Researcher: The target is a HAD family phosphatase from Actinomycetes.

Target sequence: MGASPTRLVVFDCDGVLVDSERLAVELDIRVLGKLGWEITREEVIERFLGRSDADVRADIETHLGRRLPGDWDEGWVDDYRRVLEEELVAVPGVAGAVAELTVRGYATCVASSGSHTKMEHTLALTGLWTWFEGRIFSATEVPHGKPAPDLFLHAAATMGFEPSACVVIEDSRYGVAAARAAHMSVVGYAGGITPPAHLADADTVITDMSDLVSAIERLST

Starting binder: MSDDDERALFAEFIREVRLVLEQMPEAIEAVAARQGGKPLTPEEDEALREAFSHRLRSALERYLARR

A model of the two together, with the target as the first chain:
Amino acid sequence: MGASPTRLVVFDCDGVLVDSERLAVELDIRVLGKLGWEITREEVIERFLGRSDADVRADIETHLGRRLPGDWDEGWVDDYRRVLEEELVAVPGVAGAVAELTVRGYATCVASSGSHTKMEHTLALTGLWTWFEGRIFSATEVPHGKPAPDLFLHAAATMGFEPSACVVIEDSRYGVAAARAAHMSVVGYAGGITPPAHLADADTVITDMSDLVSAIERLST
Amino acid sequence: MSDDDERALFAEFIREVRLVLEQMPEAIEAVAARQGGKPLTPEEDEALREAFSHRLRSALERYLARR
């Protein structure tokens, strides 16, 4: 017998539900330019997309040859919050996809490297919080974040599903790696800023959320 | 909580309600599109309406917990 039918859909948040990665990349370019690093959009995406804050900070400090100022994080966080409040939208088509999954009887949840506070804020700003209240999982709850499987295994166990009944929706290479390490199916979303090459290890890749439900159903067979 | 803080929370609540309601046509369209544009069945319509009713209650509960 092959894989179990999919019963749980595990959404990444940034870049999958909320279109925040585009805004974060634009902010990173501005901030790093002020610090003396004229980084390109392509370099930000290649170096930082899907990585932890600690890994990104270490990479920046190595490149600059110095430690970042103690207040660097506060300025970036404040600027990012303001940008989110002014410009953040849901990923096109995703609200419809979640509604369709719900009507078809799938369970859904969110599993993200972001904190609970950040996810509540961005999901509320985009009108998606109320789909997922009580079913949101953060890497802050587990020992190791992506690409380790801990977060996705935690989400599946808490929701009451075995990994073989789960599909992960991801837009980063580290998230795809985490899903594979968890022995879950994974749909890569390449409709935002992520280069398709970053998603090569996904079971399938979509560029439009209107294709999500059919992609999930094909994997379930 | 200051009056300005309470007004900001209420504005956030109203915006969240508007976003949820604006998503209902998108949801109906998504379900219908996968059926070749046919109307939702009574069962699909009821499930969607119940889901949105729950979402509106969740938005209210979030607002009340924060004020």

Modeller: Every structure and outcome here comes from computed predictions of the interface, with nothing measured in a lab.

Researcher: The first round changes the binder with Q23Y, E26F and L48F. In its first helix, Q23 hydrogen-bonds to the backbone of target T126 and G127, and E26 to that of G96. In its second, L48 rests on target V103. Is the variant a stronger partner?

Modeller: No, it is predicted to be far weaker, with no reliable pose. Three aromatic rings may crowd the interface while removing hydrogen bonds, so the starting design remains the incumbent.

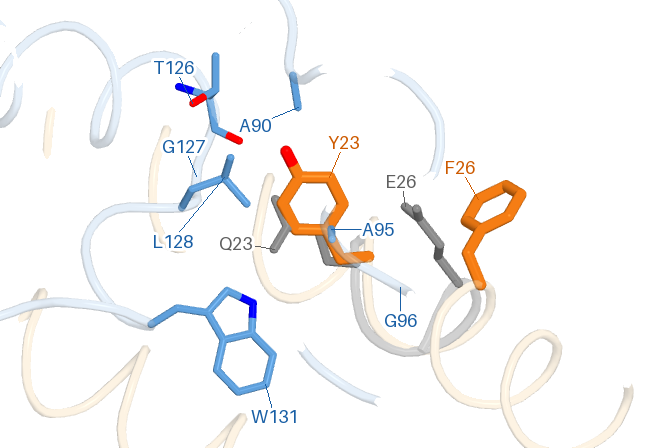
Binder changes Q23Y and E26F, laid onto the earlier pose near target G96, T126 and G127, with old side chains gray, new ones orange and target residues blue. Dashes in these pictures mark polar contacts in a single prediction; the text counts only contacts that most of the models share.

Researcher: Would R15I, F52W and R55P help or hurt? R15, in the first helix, grazes target L125. In the second, F52 lies against target W131, and R55 hydrogen-bonds to G127 and T130.

Modeller: They hurt predicted binding badly, leaving no convincing complex. Proline cannot replace arginine's hydrogen bonds and may distort the helix.

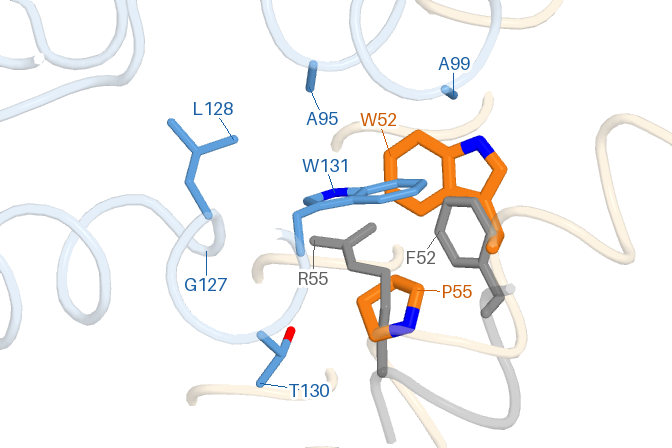
Binder R55P and F52W near target G127, T130 and W131.

Researcher: What affinity change is expected from Q23I alone? Besides its hydrogen bonds, Q23 touches target A95.

Modeller: A large predicted decrease, with no dependable pose. Isoleucine cannot hydrogen-bond through its side chain, which suggests that this stretch of target backbone needs a polar partner.

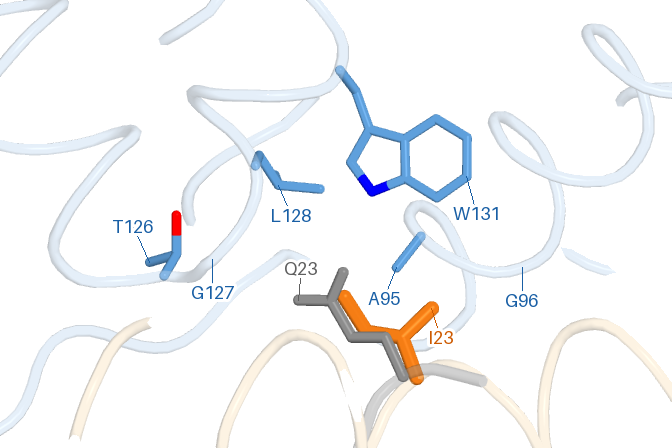
Binder Q23I near target A95, T126 and G127.

Researcher: Which way does affinity move with A30V, R34Y and L48K? In the first helix, A30 touches target G96, and R34 forms salt bridges with E100 and E217. L48 meets target V103.

Modeller: Predicted affinity stays about level, and the incumbent stands. The binder sits differently and none of the new residues holds a steady contact, so this says little about the original pose.

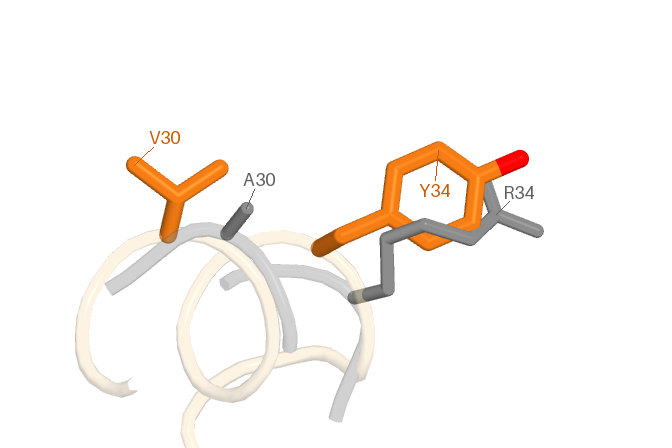
Binder R34Y and A30V, with the old binder laid onto the new pose and no target residue close enough to draw.

Researcher: Does binding improve with E44I, F52K and R62I, all in the second helix? E44 touches target V103, F52 meets W131, and R62 lies on W129 and pairs with E120.

Modeller: No, predicted binding declines sharply, and no pose is credible. Putting a charge beside the target's W131 may be costly, though any of the three could be responsible.

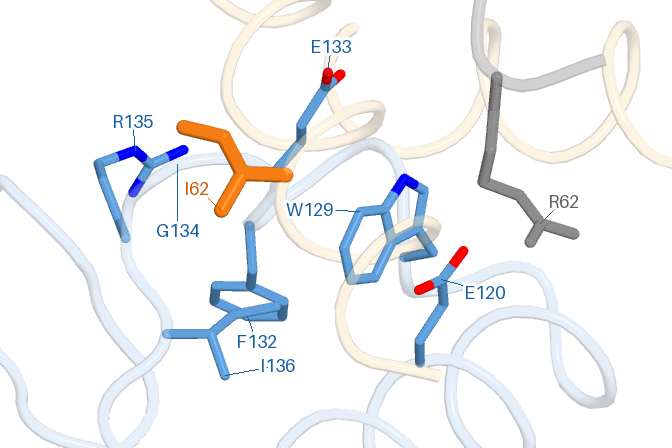
Binder R62I, laid onto the earlier pose near target E120 and W129.

Researcher: Do R15T, A30G and F52L make a stronger partner? The old residues brush target L125, touch G96 and lean on W131, respectively.

Modeller: No, an equivalent one in the prediction, so they are dropped. T15 and L52 hold no steady contact, G30 grazes target E100, and hydrogen bonds to target G96 and G127 disappear. The contacts don't explain why this costs so little.

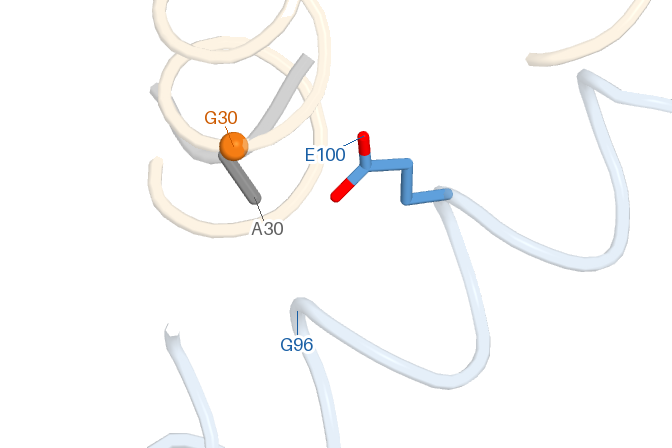
Binder A30G near target G96 and E100.

Researcher: Would R62W help or hurt? R62 has that salt bridge to target E120 and rests against W129.

Modeller: It helps predicted binding and gives a new incumbent. W62 stays against target W129, while binder R15 gains a hydrogen bond to the backbone of target A124. Contact between the broad aromatic rings probably outweighs the lost salt bridge.

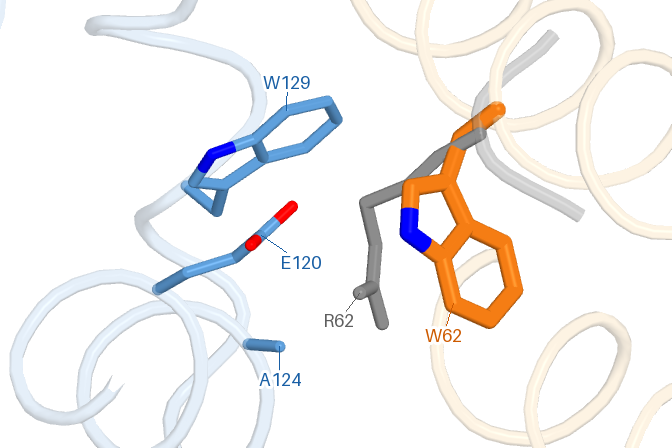
Binder R62W near target E120, A124 and W129.

Researcher: What affinity change is expected from E16V, A30P and V31F in the first helix? E16 touches target A124, A30 meets G96, and V31 sits against E100 and V103.

Modeller: A steep predicted decrease, without a trustworthy pose. Proline may kink the helix, and phenylalanine may be too large for valine's place.

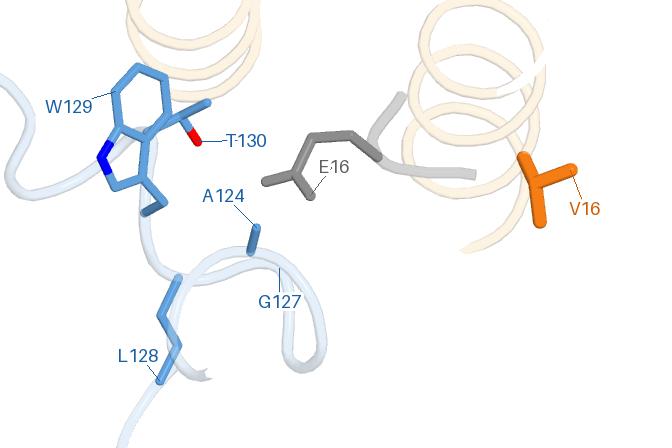
Binder E16V, laid onto the earlier pose near target A124, W129 and T130.

Researcher: Where does affinity go with L19I, L48I and A51P? L19, in the first helix, covers target G127. In the second, L48 meets target V103 and A51 meets W131.

Modeller: Far downward in the prediction, with no settled pose. Proline is again a suspect, although isoleucine also suits helices less well than leucine.

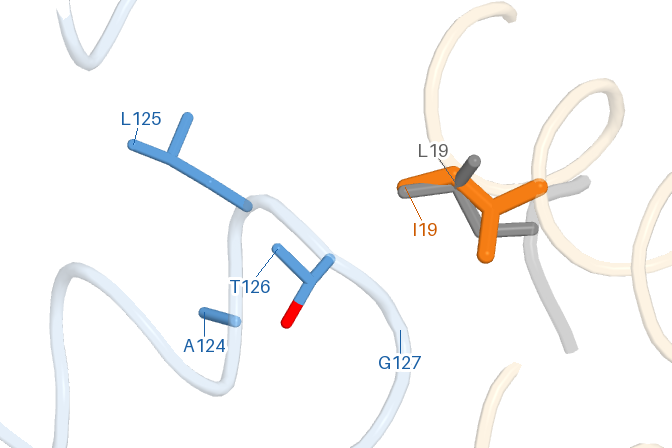
Binder L19I near target T126 and G127.

Researcher: Is binding improved by V20Q, F52G and R55M? V20, in the first helix, skims target G127 and T130, while F52 and R55 both rest on W131.

Modeller: No, it is predicted to be much worse, and no reliable complex forms. Methionine lacks R55's hydrogen-bonding groups, and glycine removes the ring at 52, both plausible costs.

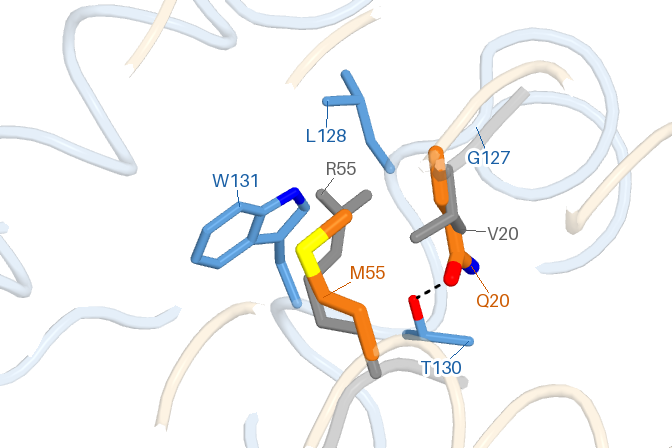
Binder R55M and V20Q near target G127, T130 and W131.

Researcher: Do E16Q, R34Q and E61R give a stronger partner? E16 touches target A124. R34 pairs with target E100 and E217 but lies near the positive R104. E61, in the second helix, has no steady contact.

Modeller: Yes, a stronger one by prediction, and it becomes the incumbent. Q16 lightly touches target A124, W129 and T130. Q34 hydrogen-bonds to the backbone of target S210, and R61 forms a salt bridge with E133. Better charge matching is a likely reason, though no change can be credited alone.

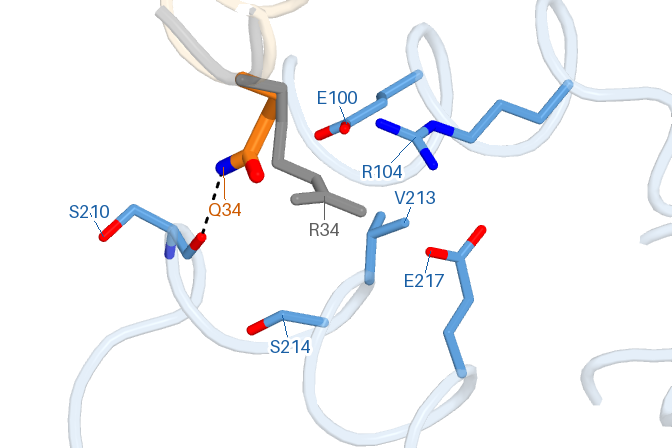
Binder R34Q near target E100, R104, S210 and E217.

Researcher: Would A27G, Q34R and A51I help or hurt? A27, in the first helix, grazes target A99, Q34 bonds to S210, and A51 touches W131.

Modeller: They hurt considerably in the model. G27 skims target G96 and A99, and R34 regains its salt bridges but again sits by R104. I51 meets target T102 and W131, while binder F52 loses its contact with W131. The bulkier isoleucine may displace that neighbour.

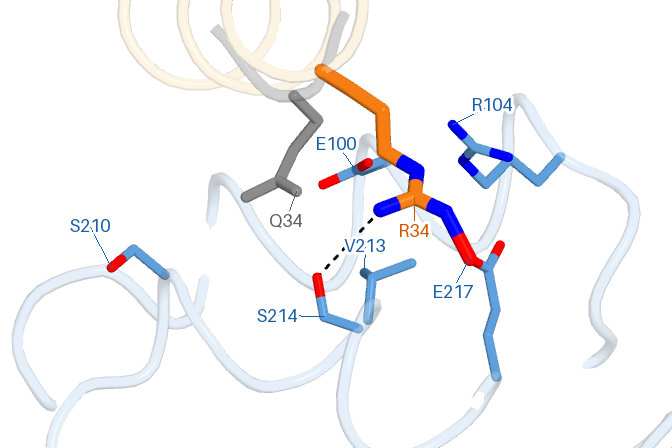
Binder Q34R near target E100, R104, S210 and E217.

Researcher: What affinity change is expected with L19Y, A47G and R55K? L19 covers target G127, A47 in the second helix touches V103, and R55 bonds to G127 and T130.

Modeller: A large predicted decrease, with no believable pose. Lysine keeps the charge but may miss arginine's hydrogen bonds, and tyrosine may crowd the target's G127.

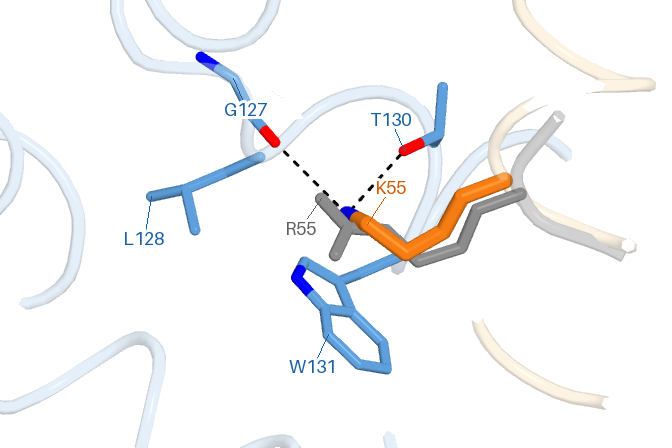
Binder R55K near target G127, T130 and W131.

Researcher: Which direction does affinity take with E12W, V20L and R55W? E12, in the first helix, brushes target A124, V20 now rests on T130, and R55 bonds to G127 and T130.

Modeller: Sharply downward, as modelled, with no clear pose. Every variant replacing R55 has fared badly, which suggests it matters, although each carries other changes too.

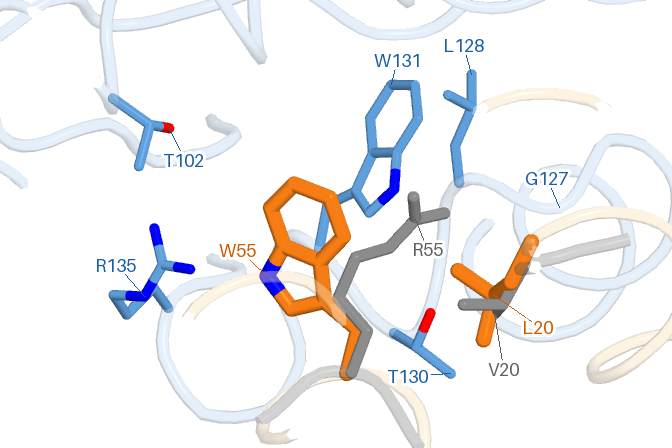
Binder R55W and V20L near target G127, T130 and W131.

Researcher: Does binding improve with D5E, E12L and A27G in the first helix? D5 has no steady contact, E12 brushes target A124, and A27 grazes A99.

Modeller: Yes, predicted binding improves, making this the incumbent. L12 settles against target A124 and L125, and binder R15 trades its backbone hydrogen bond to target A124 for one to E85. E5 has no steady contact and G27 only faint ones, so leucine covering a nonpolar patch is the likeliest explanation, though it is not isolated.

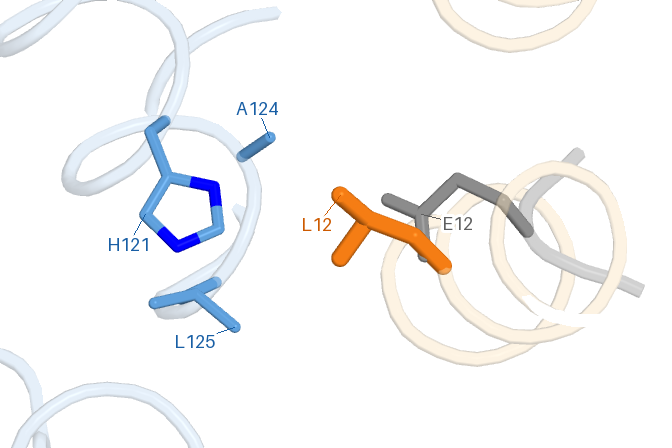
Binder E12L near target H121, A124 and L125.

Researcher: Do L12E, Q34E and W62R make a stronger partner? L12 covers target A124 and L125, Q34 bonds to S210, and W62 lies on A124 and W129.

Modeller: No, a far weaker one is predicted. E12 only grazes target A124. E34 pairs with target R104 but sits near the negative E100, and R62 recovers its bridge to E120. The salt bridges apparently cannot offset the lost nonpolar contact and added repulsion.

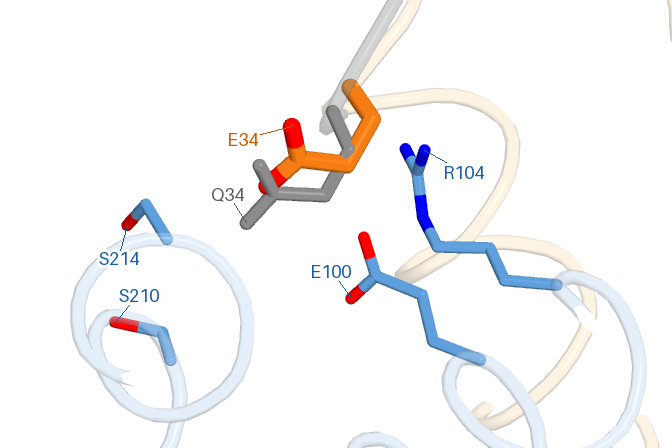
Binder Q34E near target E100, R104 and S210.

Researcher: Would Q16E, E26A and G27A help or hurt? Q16 touches target A124, E26 skims A95 and G96, and G27 skims G96 and A99.

Modeller: They hurt predicted binding greatly. E16 still touches target A124, A26 has no steady contact, and A27 grazes A99. Binder V20 and W62 lose their contacts with target T130 and A124, respectively. These modest shifts don't explain so large a drop.

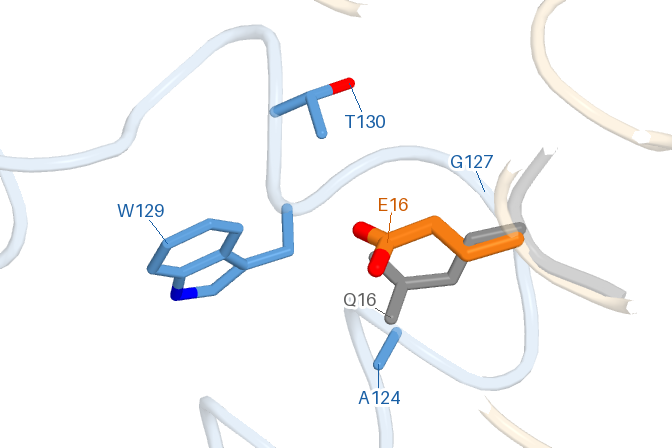
Binder Q16E near target A124, W129 and T130.

Researcher: Which design is best overall?

Modeller: The one carrying D5E, E12L, E16Q, A27G, R34Q, E61R and R62W. It is predicted to bind far better than the start, with a confidently modelled interface.

Final binder: MSDDEERALFALFIRQVRLVLEQMPEGIEAVAAQQGGKPLTPEEDEALREAFSHRLRSALRWYLARR

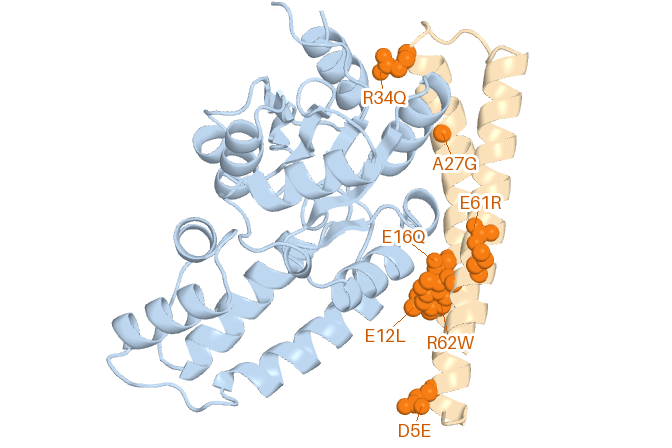
The whole final complex, with the target pale blue, the binder pale orange and side chains that differ from the start as orange spheres.

Researcher: What does this target want from a binder?

Modeller: The predictions favor nonpolar cover on the target's A124 to W131 stretch, supplied by binder L12, L19, V20, A51, F52 and W62, with V31 and L48 against target V103. They favor hydrogen-bonding side chains at binder 15, 23 and 55, where arginine, glutamine and arginine reach the target's backbone. Binder R61 and R66 complement target E133 and E120, while neutral Q34 seems to suit the mixed charges of target E100 and R104.

The evidence is cleanest for tryptophan at binder 62 and against isoleucine at 23. From combined changes, the predictions also argue against replacing R55, putting proline in either helix, enlarging A51, or placing acidic side chains at binder 12, 16 and 34.